Scientist: The target is an archaeal Peptidase A2 domain-containing protein.

Target sequence: MSFDYEEIAGNFYPIIPIELKAKGKRFLTRAYVDSGANFSIFNAEIADYLGLDYRKRDKIYPSGVGGHICAYINEIFISIHDVEIHCKVLFSDEFMVKFNLLGRAGIFDRFRVCFDDPEKKLYLYEKV

Starting minibinder: SFPYDFEITSIEKQGGELIVEYEDEDGNEHVLTVPVAEDYPDEFLEFYAEQFIYLAEARRAEQ

Modelled complex:
Amino acid sequence: MSFDYEEIAGNFYPIIPIELKAKGKRFLTRAYVDSGANFSIFNAEIADYLGLDYRKRDKIYPSGVGGHICAYINEIFISIHDVEIHCKVLFSDEFMVKFNLLGRAGIFDRFRVCFDDPEKKLYLYEKV
Amino acid sequence: SFPYDFEITSIEKQGGELIVEYEDEDGNEHVLTVPVAEDYPDEFLEFYAEQFIYLAEARRAEQ
Repeated sequence: MSFDYEEIAGNFYPIIPIELKAKGKRFLTRAYVDSGANFSIFNAEIADYLGLDYRKRDKIYPSGVGGHICAYINEIFISIHDVEIHCKVLFSDEFMVKFNLLGRAGIFDRFRVCFDDPEKKLYLYEKV
Repeated sequence: SFPYDFEITSIEKQGGELIVEYEDEDGNEHVLTVPVAEDYPDEFLEFYAEQFIYLAEARRAEQ
């Protein structure tokens, strides 16, 4: 499958539509595909909407996102197009960076990810 | 458009907060106040606001 990059202020970013699923609820959003991130990380207000008690899980302090932030590991489902993936993700109420991130855990295990900057397209090839 | 149709009518950054006004697909007006870093790049403010509008619209759709 493929996704066009999103243009913001004249620059192009590998931002794609995704759906987060937990507790019988679902939330559609957009996330930046970041091969430098070990985990996907989302704003904690999404966890609140999904009804997750996200602070009852393990706390970690990921680096490389404008300093140290506090985040919590949770297991949810992420859907990309029609592919559903059970993966570990982070939620943070300190995560006010530019984008929600799709990281490596669960995602890069399921897809071969191709960043085609000349075409400004992201390709995801599902690994069977 | 992504999952919801809306039109942002105003975005204003004031003292660590972003005040967002938008009109939903039914023509109703809404106001959101969300935290934002003072040095958050202005060119991303609309994209940033949209993430919170998605949450507001998802909650409203459950009504």

Colleague: All structures and binding outcomes here are computed predictions, not measurements.

Scientist: How would the binder mutation A58G change engagement with the target?

Colleague: It weakens predicted engagement. A58, on the binder's helix, rests against target F27 and Y49, while glycine only grazes Y49. Losing the methyl group probably costs both packing and helix stability.

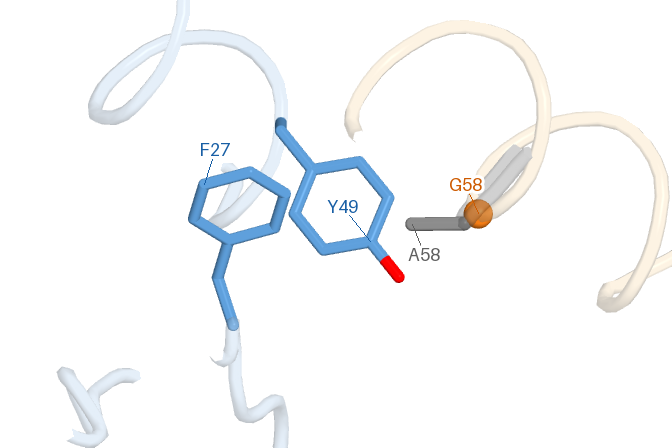
A58G beside target F27 and Y49, with the old side chain gray, the new orange and target residues blue. The close-ups each come from a single predicted structure, whose polar contacts are dashed; the text goes by what most predictions agree on, which may be fewer bonds.

Scientist: Is Q51E worse at binding than the baseline?

Colleague: No, it is predicted to be better, and becomes the baseline. This helix position keeps its hydrogen bond to target T29 and adds one to N100. That extra bond may outweigh binder E50 now sitting near the like-charged target E6.

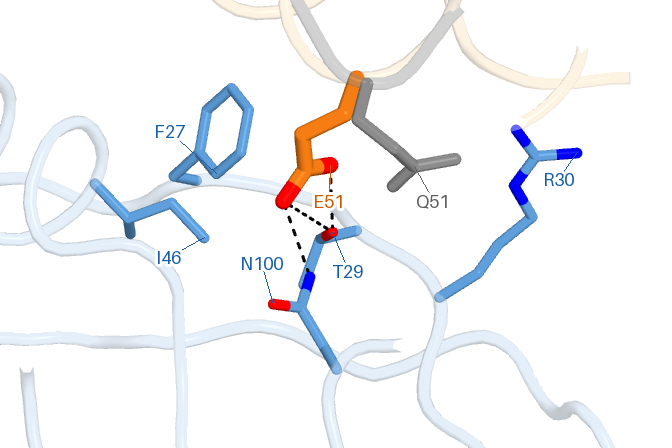
Q51E among target F27, T29, R30, I46 and N100.

Scientist: Would E51L/A58E be a stronger or weaker candidate?

Colleague: Far weaker, the predictions suggest. L51 trades both hydrogen bonds for packing against target F27, N43 and I46. E58 still touches target F27 and Y49, adding a hydrogen bond to Y49. The bonds lost at 51 are a plausible cause, but neither mutation is isolated.

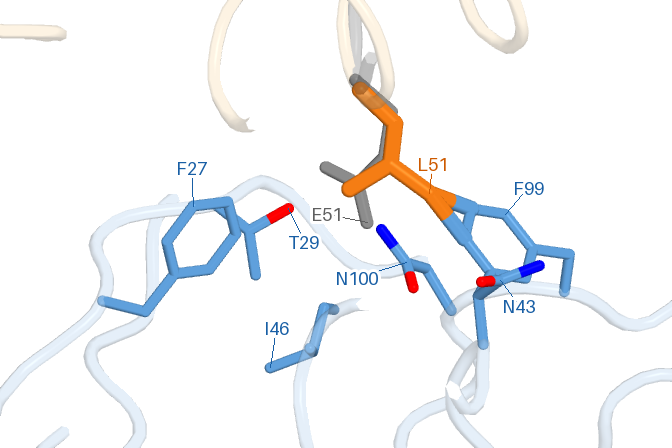
E51L near target F27, T29, N43, I46 and N100.

Scientist: Evaluate E38P: better binder, worse or equivalent?

Colleague: Equivalent, as modelled, so E38 stays. Neither residue makes steady target contact from this binder loop.

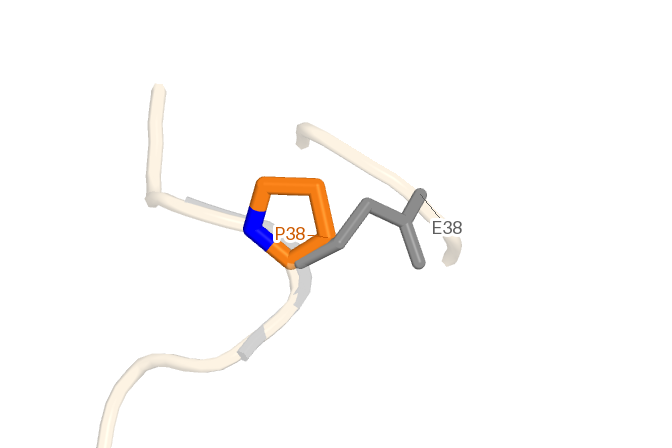
E38P, with no target residue close enough to draw.

Scientist: What's the binding verdict on F47Y/Y54L?

Colleague: No real predicted change, so neither is kept. On the helix, Y47 retains phenylalanine's contacts with target E6, I8, I15, R30 and F99. L54 keeps target F27 but loses R30, and binder F2 releases target P17, L28 and T29, apparently at little net cost.

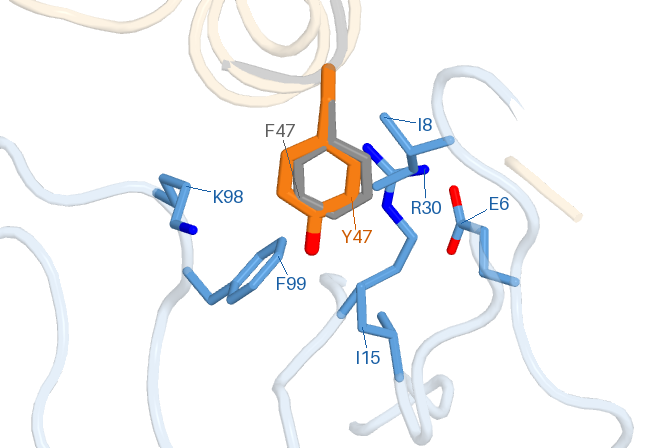
F47Y against target E6, I8, I15, R30 and F99.

Scientist: How would P3E change engagement?

Colleague: It leaves predicted engagement unchanged, and the baseline stands. This loop position gives up its contact with target L28, which seems dispensable.

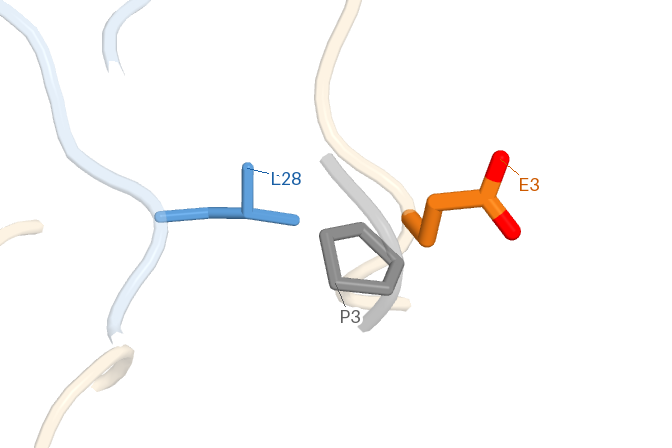
P3E beside target L28.

Scientist: Is Y54N worse than the baseline?

Colleague: No, it is computed to be equivalent, and Y54 stays. Asparagine still touches target F27 but loses R30, suggesting that this position doesn't need a large ring.

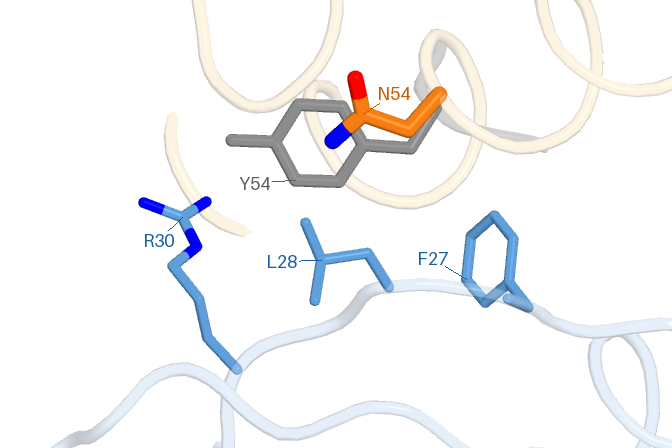
Y54N near target F27, L28 and R30.

Scientist: Would Y40T/Y54L be stronger or weaker?

Colleague: Neither, by prediction, so the baseline holds. The binder's loop residue Y40 lies against target V97 and K98, whereas threonine only brushes K98. L54 again loses target R30, and binder F2 loses its packing. Binder Y48 gains target K98 and binder E51 gains R30, which may compensate.

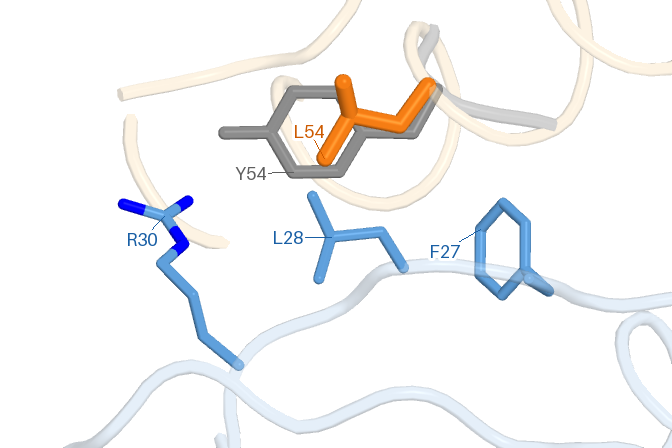
Y54L near target F27, L28 and R30.

Scientist: What's the verdict on F44Y?

Colleague: No real change in expected binding, so F44 stays. Either ring reaches from the helix to target I8, Y13, K98 and F99. Tyrosine adds a hydrogen bond to Y13, which may merely repay the cost of taking its hydroxyl out of water.

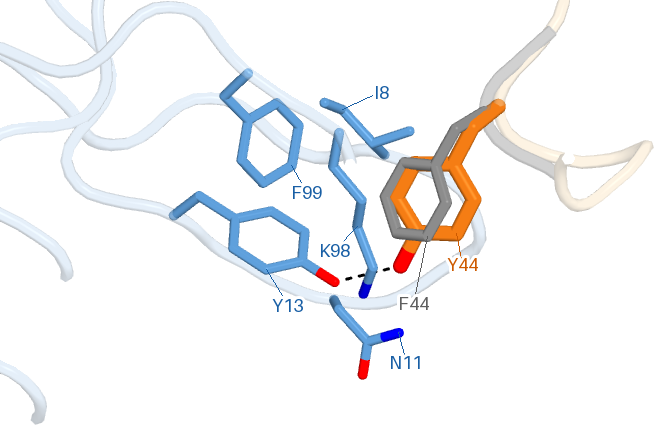
F44Y among target I8, Y13, K98 and F99.

Scientist: How would F52Y/E62D change engagement?

Colleague: It strengthens predicted engagement, and both helix mutations join the baseline. Position 52 exchanges packing on target E45 for a hydrogen bond to N43. The shorter D62 preserves the salt bridge to target K25, plus the hydrogen bond and packing with Y49.

Meanwhile, binder E51 loses its bond to target N100 but packs and forms a salt bridge with R30, which also gains a hydrogen bond from binder F47's backbone. This polar network may explain the gain, though neither mutation can be credited alone.

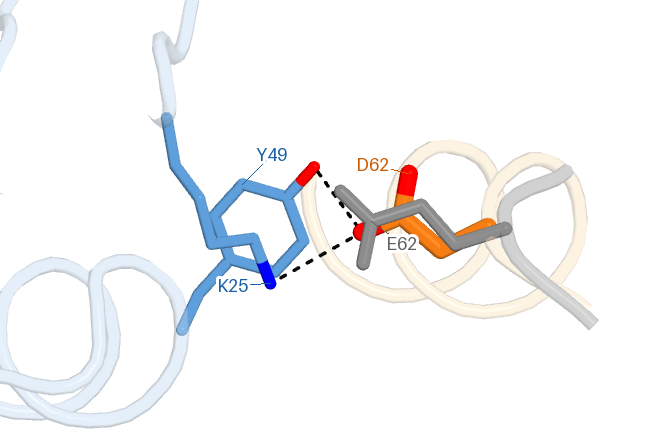
E62D beside target K25 and Y49.

Scientist: Is E51R/L55Q worse than this baseline?

Colleague: Yes, it is predicted to be far worse. The binder can't be placed reliably, so its new contacts are unknown. Plausibly, arginine repels target R30 where glutamate paired with it, and polar glutamine poorly replaces leucine against target F27, E45, I46 and Y49.

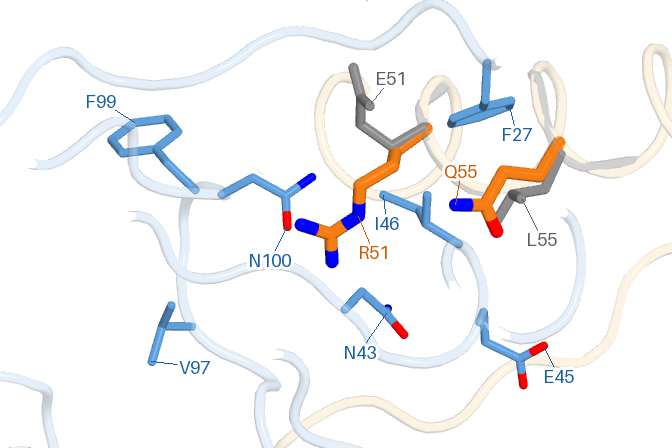
E51R/L55Q laid onto the earlier design's pose, near target F27, N43, E45, I46 and N100.

Scientist: Would Y54F be a stronger or weaker candidate?

Colleague: Neither; it is modelled as equivalent and isn't kept. Both rings contact target F27 and R30, so the hydroxyl appears unnecessary.

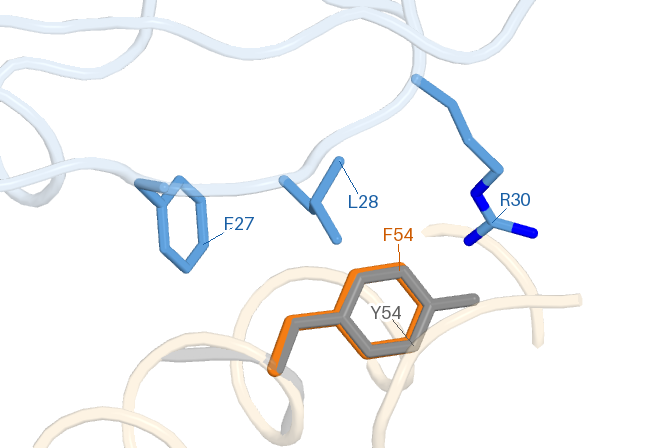
Y54F beside target F27, L28 and R30.

Scientist: Evaluate E43D: better, worse or equivalent?

Colleague: Equivalent in the predictions, so E43 stays. Either acid touches target A9 from the helix, and the shorter reach seems harmless.

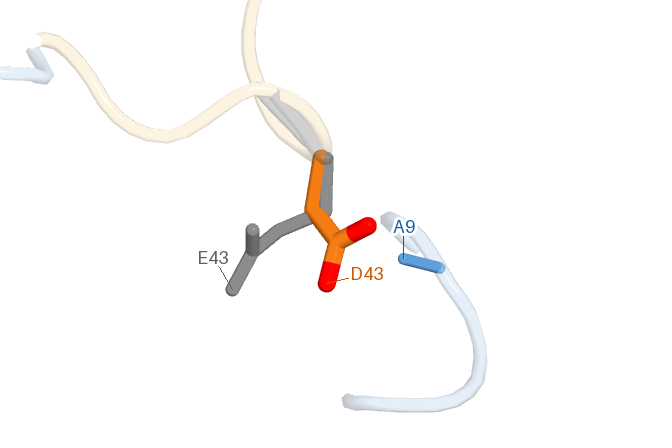
E43D beside target A9.

Scientist: What's the verdict on E51I?

Colleague: Unfavorable: weaker predicted binding. Isoleucine loses the hydrogen bond to target T29 and the salt bridge to R30, and only skims F27 and N100. Binder F47's backbone bond to R30 goes too. This single mutation suggests that position 51 needs polar partners more than hydrophobic bulk.

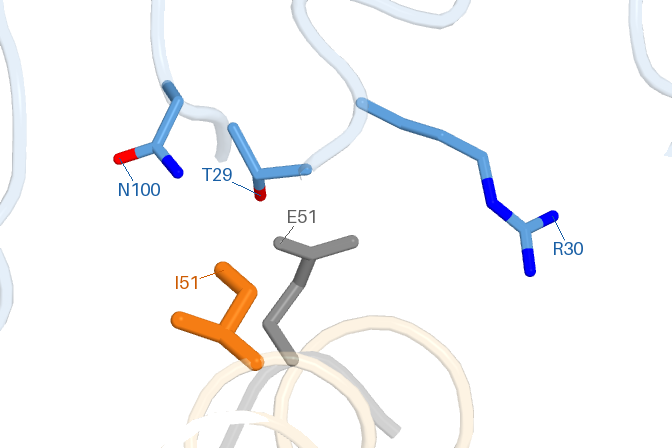
E51I near target T29, R30 and N100.

Scientist: How would L55V change engagement?

Colleague: It weakens computed engagement. Leucine spans target F27, E45, I46 and Y49, while valine reaches only the first two, and binder E51 switches from target R30 back to N100. Valine is probably too short for this largely hydrophobic patch, and it suits helices less well.

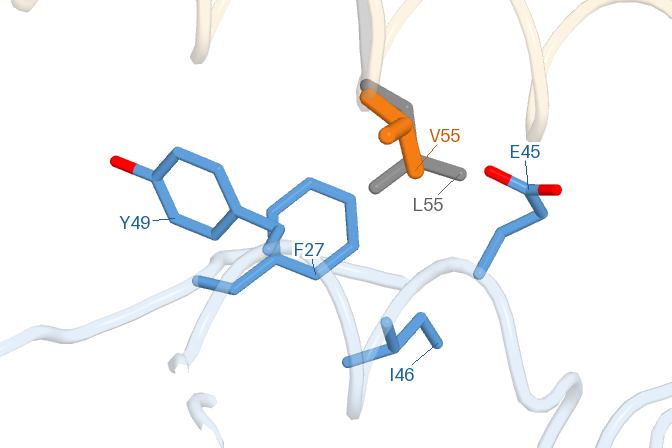
L55V against target F27, E45, I46 and Y49.

Scientist: Is Y52T/L55F worse than the baseline?

Colleague: Yes, far worse by prediction. T52 loses the bond to target N43 and has no lasting contact, while F55 keeps leucine's neighbors. Binder Y40 and R59 also lose hydrogen bonds to the target backbone at K98 and E45, respectively. The missing tyrosine, an ill-fitting ring or both could be responsible.

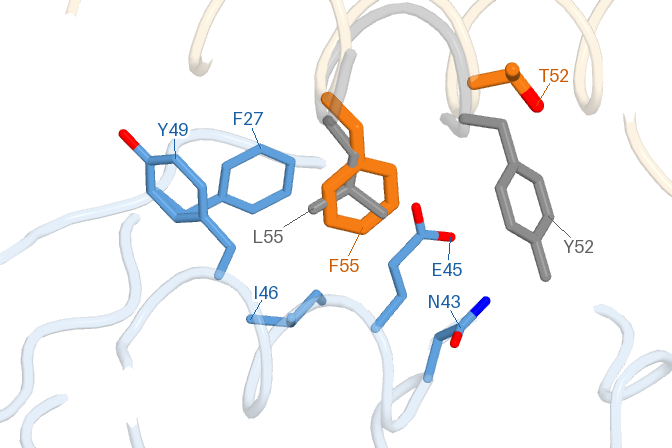
Y52T/L55F near target F27, N43, E45, I46 and Y49.

Scientist: Would E43W be stronger or weaker?

Colleague: Weaker, the predictions suggest. Tryptophan touches target A9 just as glutamate does, so local contacts don't explain it. The cost may be indirect: target R30 loses its bonds to binder E51 and the F47 backbone, although E51 regains target N100.

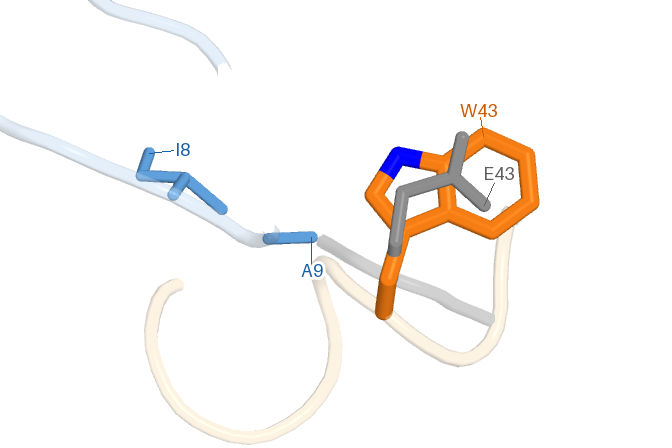
E43W beside target I8 and A9.

Scientist: Evaluate F44D/L55Y: better, worse or equivalent?

Colleague: A far worse binder, as modelled. D44 forms a salt bridge with target K98 but abandons I8, Y13 and F99. Y55 loses target Y49 while gaining N43 and a hydrogen bond to N100. The new polar contacts apparently can't replace the lost packing, though each mutation's share is unknown.

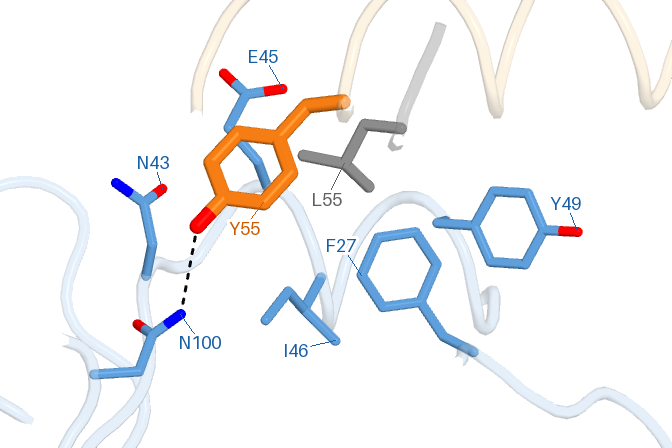
L55Y among target F27, N43, E45, I46, Y49 and N100.

Scientist: What's the verdict on L55G?

Colleague: Unfavorable: much weaker predicted binding. Glycine scarcely reaches target F27 and loses E45, I46 and Y49 altogether. It probably leaves the patch unfilled and loosens the helix.

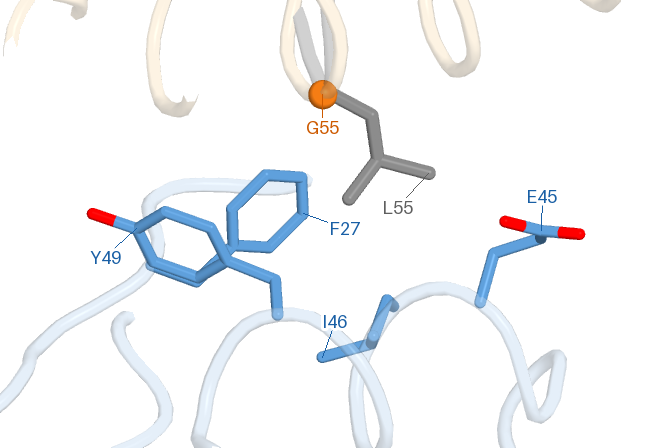
L55G facing target F27, E45, I46 and Y49.

Scientist: Which candidate is best overall?

Colleague: The one carrying Q51E/F52Y/E62D. It is predicted to bind far better than the starting design, with a confidently modelled interface.

Its sequence: SFPYDFEITSIEKQGGELIVEYEDEDGNEHVLTVPVAEDYPDEFLEFYAEEYIYLAEARRADQ

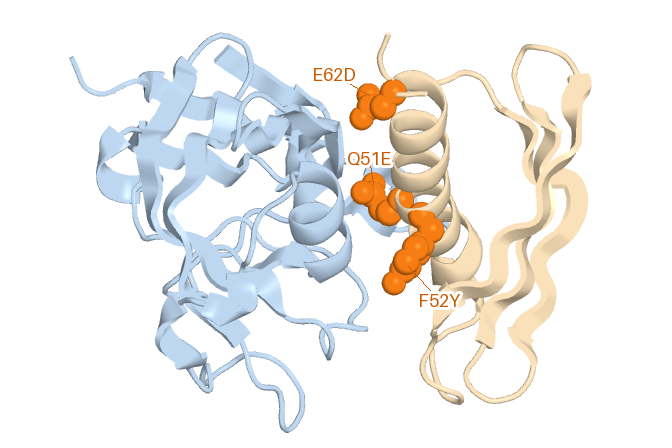
The final complex, with the target pale blue, the binder pale orange and side chains that differ from the start as orange spheres.

Scientist: What does this target want from a binder?

Colleague: The predictions favor a helix combining fitted hydrophobic packing with specific polar contacts. The clearest preferences are leucine at binder position 55, against target F27, I46 and Y49; alanine over glycine at 58; and glutamate at 51, bonding to target T29 and either R30 or N100. Binder Y52 and D62 are favored as a pair, the first reaching target N43 and the second K25 and Y49. Aromatic rings at binder 44 and 47 cover the surface around target I8 and F99, where phenylalanine or tyrosine seems acceptable.

Binder positions 3, 38 and 54 tolerate the substitutions tried, and 43 accepts either acid. The predictions argue against tryptophan at 43, isoleucine at 51 and smaller side chains at 55 or 58. Leucine or arginine at 51, glutamine or aromatics at 55, threonine at 52, aspartate at 44 and glutamate at 58 also warrant caution, though each appears only in a double mutation.